The target is a DUF4351 domain-containing protein from a Polyangiaceae bacterium: MNTQEIMDRFQREAELRGERRGELRGELRGELRGRRNTILHLLRRKFGELPPNIAARIQAANADMLEKLEDKLLFASSLDEVFAP

The starting antibody Fv, with heavy (H:) and light (L:) chains each numbered sequentially: VH: EVQLQESGPSLVKPSQTLSLTCSVTGDSITEYDWSWIRKFPGNKLEYMGYIRTDGSTYYHPSLKSRISITRDTSKNQYYLQLNSVTTEDTATYYCASFGMDVWGAGTTVTVSS VL: DIVLTQSPATLSVTPGDSVSLSCRASQSVLSSLHWYQQKSHESPRLLIKYATTLQSGIPSRFSGSGSGTDFTLSINSVETEDFGMYFCQQALSRPQTFGGGTKLEIK

A model of the two together, with the target as the first chain:
Amino acid sequence: MNTQEIMDRFQREAELRGERRGELRGELRGELRGRRNTILHLLRRKFGELPPNIAARIQAANADMLEKLEDKLLFASSLDEVFAP
Amino acid sequence: EVQLQESGPSLVKPSQTLSLTCSVTGDSITEYDWSWIRKFPGNKLEYMGYIRTDGSTYYHPSLKSRISITRDTSKNQYYLQLNSVTTEDTATYYCASFGMDVWGAGTTVTVSS
Amino acid sequence: DIVLTQSPATLSVTPGDSVSLSCRASQSVLSSLHWYQQKSHESPRLLIKYATTLQSGIPSRFSGSGSGTDFTLSINSVETEDFGMYFCQQALSRPQTFGGGTKLEIK
């Protein structure tokens, strides 16, 4: 399963679960944590052991940043390329 | 733990095609990007290219007309094919993960008449 | 292609000495510079990624510094198992390229 398929499945599952407002907020925080961990896993598979500052940036990434990282992951040849504007 | 092992001929004649196999154990090859690197006599290293998780490839421009990197996910193997070899292609060939934290043992290929 | 120039080509030392190996890039590679050790009859071993990040299992006597074009691998108190070849590699721009290597040998 490629990165996009993983992210698509996660997003669909989040939408189906998040029907109540308070529970939706909790589920969105959990989904962000899950997306961050998935991206870290994929980056480590591709690039090997990550610098601690890079791992920290991923763990603090918001939804917009995660989407950009997901879009770049497949074709990037360096971590600098992954984080480029 | 992921492990890599190269296999293929140790001697290839000029103008022929060099074909090498990298056998991967410990995880599925579809989860990683995979590289081929070679070391020439004299300790010069050259990055040859890589195959991505979706099967797409990147090749060093100097090799682009002669190189092919492919995979067989059912065998958990990926391959190097280098066409029209010359004695200048004599080297030790390594398969490695794209991050280059996991390497095969290397296989020495001599191109000679 | 980005050219990496390693110096010196050979470095002869006695165990216990501290040494520095140089890698200079023909243009900035930011911090996308990695260091490898290769001993006789072995595959390359990744020591340091992104100029300064020591890899798991690598002794703390190894350290890396630099950014841009000038990079250094330092070995504090060389041990007998440290002798061999050392290569730098840039991974900022395709094609990825390697330096010519420094041979660390016993004096």
């Amino acid at each position: 399963m490629n990165t996009q398929e993983i992210m698509d499945r996660f997003q669909r599952e989040a939408e189906l679960r998040g029907e109540r407002r308070g529970e939706l907020r909790g589920e969105l925080r959990g989904e962000l944590r899950g997306r961050r961990n998935t991206i870290l896993h994929l980056l480590r598979r591709k690039f090997g052991e990550l610098p601690p500052n890079i791992a920290a940036r991923i763990q603090a990434a918001n939804a917009d940043m995660l989407e950009k990282l997901e879009d770049k992951l497949l074709f990037a040849s360096s971590l600098d390329e992954v984080f480029a504007p | 733990e992921v492990q890599l092992q190269e296999s293929g001929p140790s001697l290839v004649k000029p103008s022929q095609t060099l074909s090498l196999t990298c056998s991967v154990t410990g995880d599925s090859i579809t989860e990683y990007d995979w590289s081929w690197i070679r070391k020439f006599p004299g300790n010069k290293l050259e990055y040859m290219g890589y195959i991505r998780t979706d099967g797409s490839t990147y090749y060093h421009p100097s090799l682009k007309s002669r190189i092919s990197i492919t995979r067989d996910t059912s065998k958990n193997q990926y391959y190097l094919q280098l066409n029209s070899v010359t004695t200048e292609d004599t080297a030790t060939y390594y398969c490695a993960s794209f991050g280059m934290d996991v390497w095969g043992a290397g296989t020495t290929v001599t191109v000679s008449s | 292609d980005i050219v990496l120039t390693q110096s010196p080509a050979t470095l002869s030392v006695t165990p216990g000495d501290s040494v520095s190996l140089s890698c200079r890039a023909s243009q900035s590679v930011l911090s996308s510079l990695h260091w490898y050790q290769q001993k006789s009859h072995e595959s390359p071993r990744l020591l340091i990624k992104y100029a300064t990040t020591l890899q798991s299992g690598i002794p703390s006597r190894f350290s890396g510094s630099g950014s841009g074009t000038d990079f250094t691998l330092s070995i504090n108190s060389v041990e007998t198992e440290d002798f061999g070849m050392y290569f730098c590699q840039q991974a900022l721009s395709r094609p990825q390229t390697f330096g010519g290597g420094t041979k660390l040998e016993i004096k």

All structures and outcomes here are computed predictions, not measurements, and real binding may differ.

What happens when H:F98L in CDR-H3 is combined with L:L92V in CDR-L3? Predicted binding is much weaker than for the starting design, which remains the reference. There, H:Phe98 rests against Lys46, Phe47 and Ser77, and L:Leu92 against Asp80 (residues without a prefix are the target's). The variant cannot be placed reliably. Smaller side chains may leave gaps, but either mutation could be responsible.

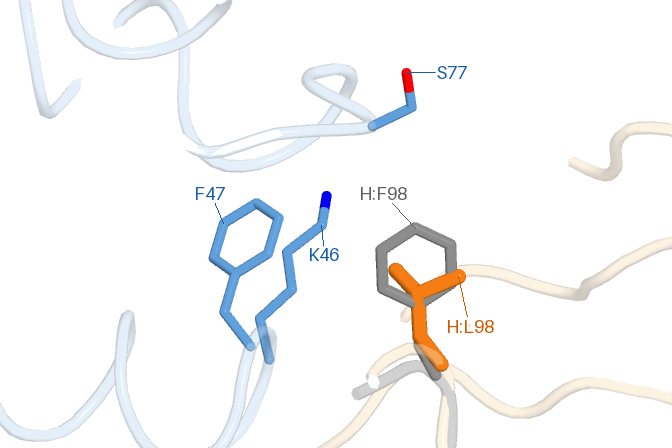
H:F98L near Lys46, Phe47 and Ser77, laid onto the reference pose, with the old side chain gray, the new orange and target residues blue. Each close-up shows one of several predicted models, with close polar atoms joined by dashes; the discussion ignores those that don't recur across predictions.

How does H:R52L in CDR-H2 fare? It is a poorer predicted binder. H:Arg52 lies against Leu74 and Phe75, while the leucine variant has no dependable binding mode. These hydrophobic partners might seem to suit leucine, but arginine's reach and flat guanidinium group may cover them better.

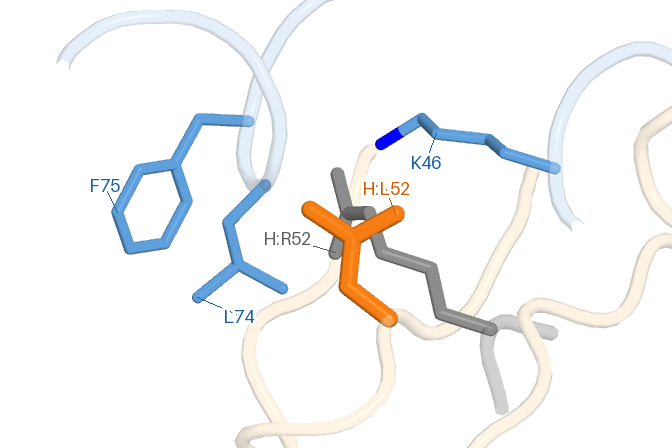
H:R52L with the target's Lys46, Leu74 and Phe75.

What does L:A91R do in CDR-L3? The variant is predicted to bind more weakly. L:Ala91 only grazes Ser77 and Ser78, and with arginine the complex becomes uncertain. There is probably too little room beside this target loop for a long, charged side chain.

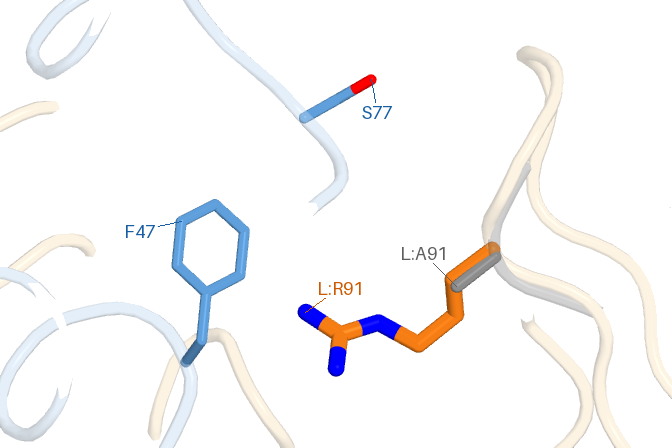
L:A91R near Phe47 and Ser77, overlaid on the reference pose.

What follows from H:E31Y and H:Y32D in CDR-H1, together with the framework mutation L:K49Y? This is expected to be a far weaker binder. In the reference, H:Glu31 forms a salt bridge with Arg45, H:Tyr32 lies against that same arginine, and L:Lys49 hydrogen-bonds to the Phe47 backbone. No clear arrangement emerges for the variant. Moving the negative charge along by one residue does not rescue it, though the mutations' effects cannot be separated.

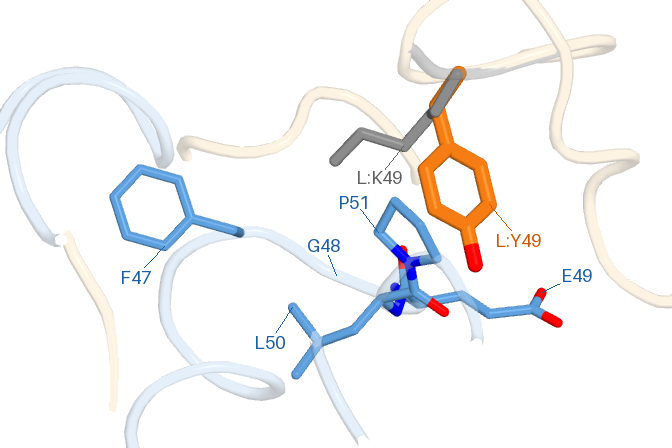
L:K49Y beside target residues Phe47 through Pro51, overlaid on the reference pose.

How does H:E31W perform alongside L:S56R in CDR-L2? Predicted binding is far weaker. Tryptophan cannot keep H:Glu31's salt bridge to Arg45, and arginine replaces a serine that hydrogen-bonds to Glu49 through both backbone and side chain. Arginine could in principle pair with Glu49, but the modelled complex is too uncertain to show this or to single out a cause.

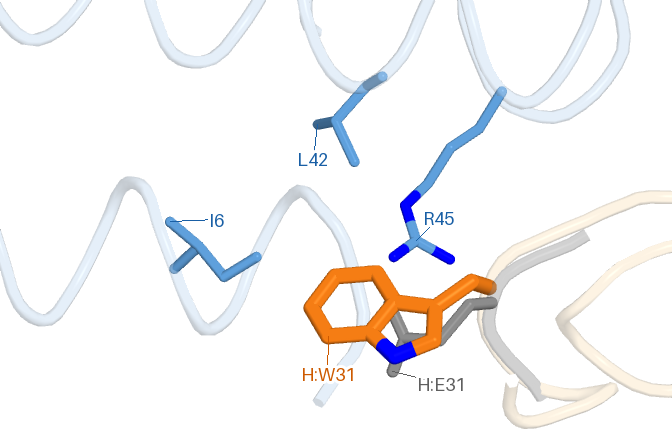
H:E31W near Ile6, Leu42 and Arg45, overlaid on the reference pose.

What is the effect of H:G99F in CDR-H3? The variant is predicted to bind much more weakly. H:Gly99 makes a backbone-to-backbone hydrogen bond with Lys46, and with phenylalanine the antibody has no well-defined position. Such a close approach probably depends on glycine's small size or flexibility.

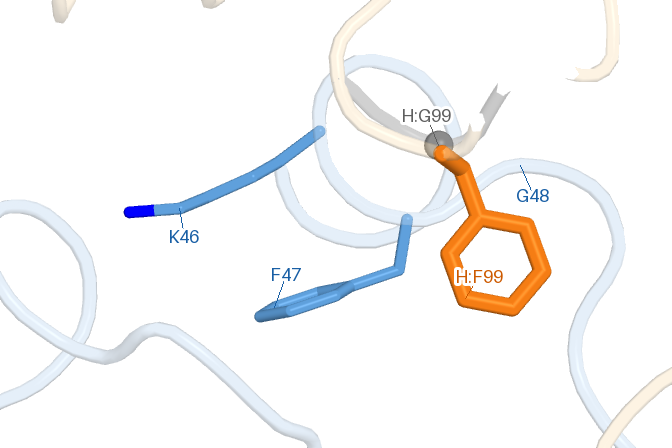
H:G99F near Lys46, Phe47 and Gly48, overlaid on the reference pose.

What about L:S56H with L:L92N? Predicted binding is about the same, and the reference stays. L:His56 keeps the backbone hydrogen bond to Glu49 but loses the one made by serine's side chain. L:Asn92 only brushes Ser77, Ser78 and Asp80, whereas leucine sat against Asp80. Neither original side chain appears essential.

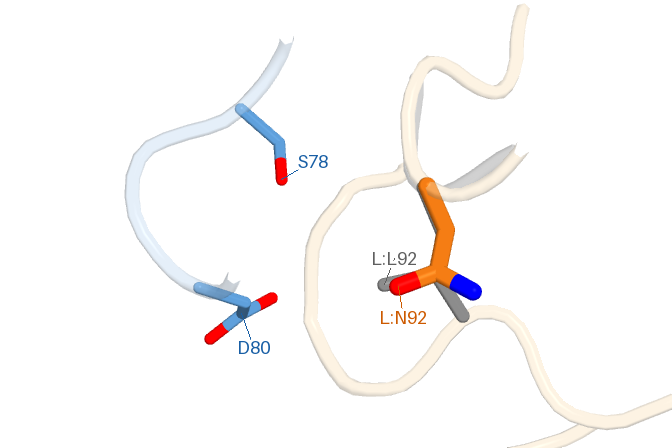
L:L92N with the target's Ser78 and Asp80.

Where does H:T53S in CDR-H2, paired with L:L92F, lead? It gives a much poorer predicted binder. H:Thr53 has only marginal contact with Leu74, and the variant's placement is unreliable. A rigid ring in place of L:Leu92 may crowd Asp80, although the loss of threonine's methyl group could also matter.

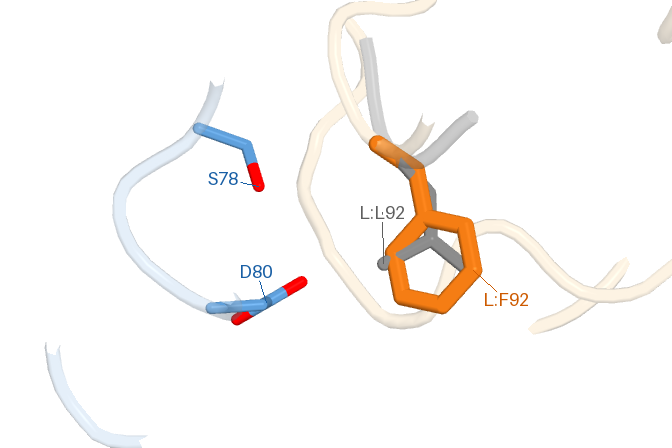
L:L92F with the target's Ser78 and Asp80.

What does H:Y32T do by itself? Predicted binding is weaker. H:Tyr32 lies against Arg45, and the threonine variant yields no trustworthy complex. An aromatic ring offers arginine a broad face and possibly a cation–π interaction, which a short, branched side chain cannot supply.

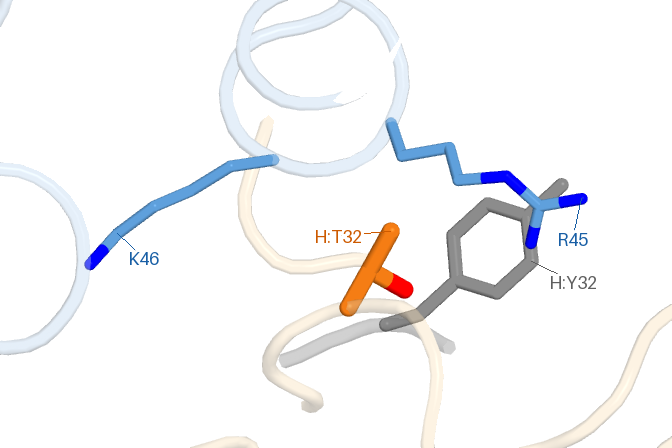
H:Y32T near Arg45 and Lys46, overlaid on the reference pose.

How do H:T53R, L:L30H in CDR-L1, and L:L92W work together? The variant is expected to be a much weaker binder. Both leucines flank Asp80 in the reference, and H:Thr53 sits at the edge of Leu74. With the replacements, the antibody's position is in doubt. Crowding around Asp80 is plausible, as with L:L92F, but neither variant isolates it.

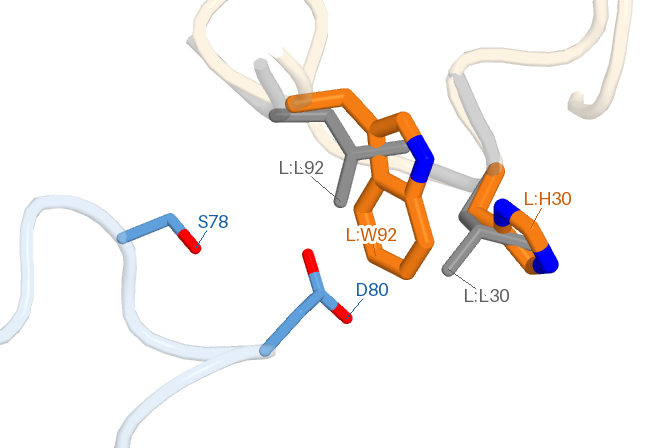
L:L92W and L:L30H near Ser78 and Asp80, overlaid on the reference pose.

What comes of L:T53L in CDR-L2? It is predicted to bind more weakly. L:Thr53 rests on Pro51, and no reliable complex is found with leucine. The contacts do not explain why, but added hydrophobicity alone seems insufficient here.

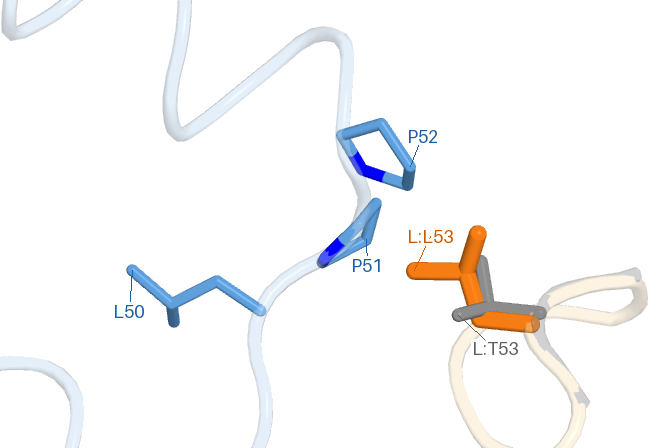
L:T53L near Leu50, Pro51 and Pro52, overlaid on the reference pose.

What happens with H:Y32H plus H:S56D in CDR-H2? This is a far poorer predicted binder, with an uncertain binding mode. Histidine offers Arg45 a smaller, more polar ring than tyrosine, and aspartate puts a charge where H:Ser56 skims the hydrophobic Phe75. Either could be costly, and the first agrees with the result for H:Y32T.

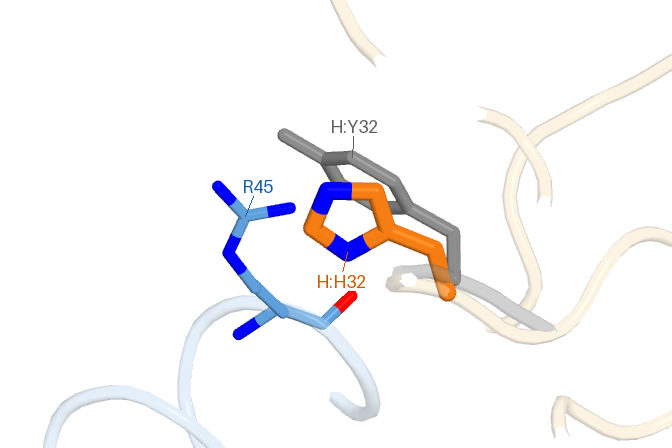
H:Y32H near Arg45, overlaid on the reference pose.

How does L:A91T fare? The variant is predicted to bind more tightly and becomes the reference. Where alanine only grazed the target, L:Thr91 makes a backbone hydrogen bond to Ser77. L:Ser32 also gains a backbone hydrogen bond to Asp80, while L:Leu92 no longer rests against that residue. Since the new bonds use the antibody's backbone, threonine probably helps the loops settle into place, without arginine's bulk.

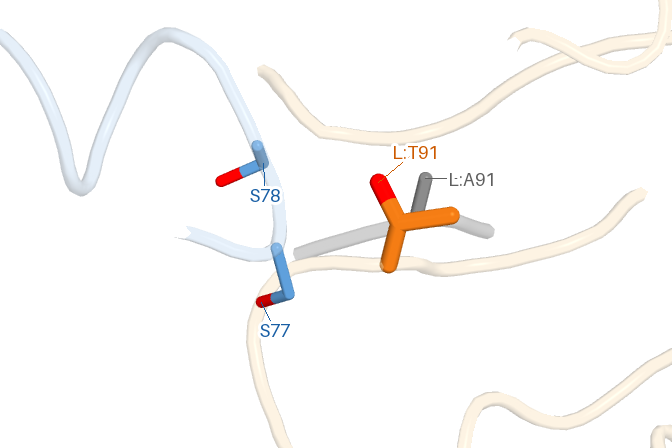
L:A91T with the target's Ser77 and Ser78.

What do H:T53I, L:T53F and L:T91S do to this reference? Predicted binding is stronger, and all three are carried forward. L:Phe53 spreads across Glu49, Leu50, Pro51 and Pro52, whereas threonine covered only Pro51, a contact that neighboring L:Tyr50 now gives up. L:Ser91 keeps the backbone bond to Ser77, and H:Ile53 remains marginal to Leu74. A flat ring may fit the prolines in a way leucine's branched shape does not, though its contribution is not isolated.

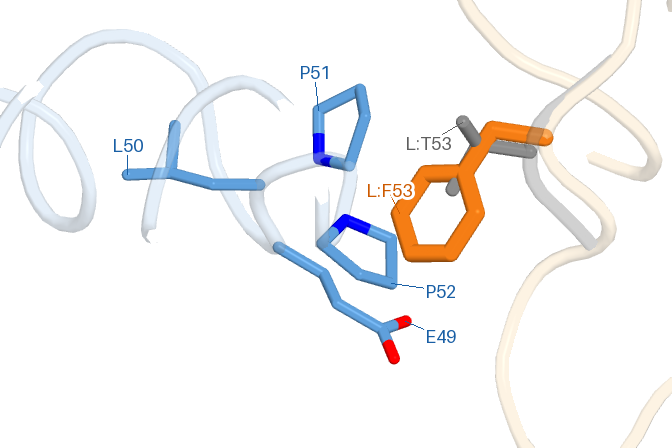
L:T53F with the target's Glu49, Leu50, Pro51 and Pro52.

What is the result of L:Q55L in CDR-L2 with L:R94N in CDR-L3? The variant is expected to be a stronger binder, and it becomes the reference. L:Leu55, like glutamine before it, only skims Glu49. L:Arg94 hydrogen-bonded to the Phe75 backbone, but L:Asn94 merely brushes Ser77. Meanwhile, L:Lys49 gains a hydrogen bond to the Glu49 backbone. A small shift in fit may outweigh the lost bond, but the contacts do not reveal which mutation helps.

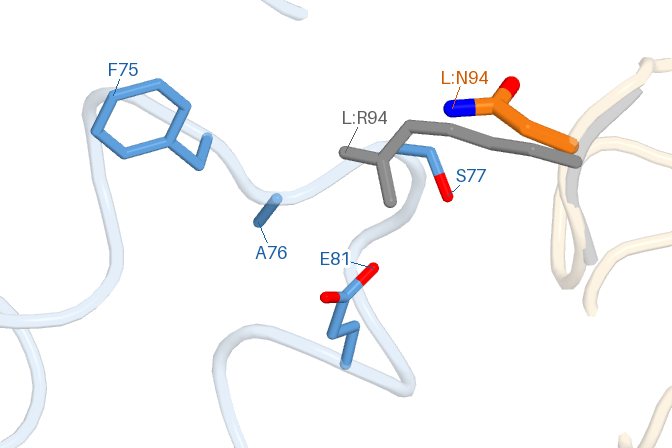
L:R94N with the target's Phe75, Ala76, Ser77 and Glu81.

That variant is the best overall. It carries H:T53I, L:T53F, L:Q55L, L:A91S and L:R94N, has a confidently modelled interface, and is predicted to bind much more tightly than the starting design: VH: EVQLQESGPSLVKPSQTLSLTCSVTGDSITEYDWSWIRKFPGNKLEYMGYIRIDGSTYYHPSLKSRISITRDTSKNQYYLQLNSVTTEDTATYYCASFGMDVWGAGTTVTVSS VL: DIVLTQSPATLSVTPGDSVSLSCRASQSVLSSLHWYQQKSHESPRLLIKYATFLLSGIPSRFSGSGSGTDFTLSINSVETEDFGMYFCQQSLSNPQTFGGGTKLEIK

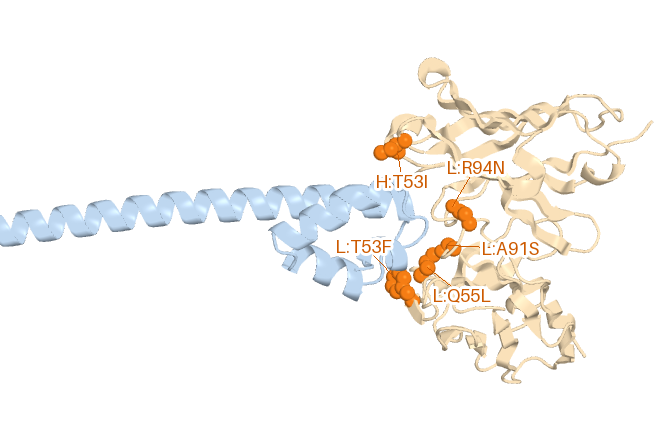
The whole final complex, with the target pale blue, the antibody pale orange and side chains that differ from the start as orange spheres.

On the target's helical Arg45, Lys46 and Phe47, the predictions favor acidic and aromatic partners. H:Glu31 and H:Asp33 form salt bridges with Arg45 and Lys46 respectively, H:Tyr32 and H:Phe98 supply broad rings, and H:Gly99 lets the backbone come close. H:Arg52 and H:Asp54 cover Leu74, with the arginine also reaching Phe75.

Along the stretch from Glu49 to Pro52, the favored design has an aromatic ring at L:53, with L:Lys49 and L:Ser56 providing nearby hydrogen bonds. From Ser77 to Asp80, it relies largely on small polar residues and backbone bonds. L:Ser91 and L:Leu92 bond to Ser77, L:Ser31 and L:Ser32 to Asp80, and L:Tyr50 to the Leu79 backbone, while L:Leu30 rests against Asp80.

Single mutations argue against threonine at H:32, leucine at H:52 or L:53, and bulky side chains at H:99 or L:91. Removing the charge at H:31, shrinking H:Phe98 or placing large rings at L:92 also looks unfavorable in the predictions, though that evidence comes only from combined mutations.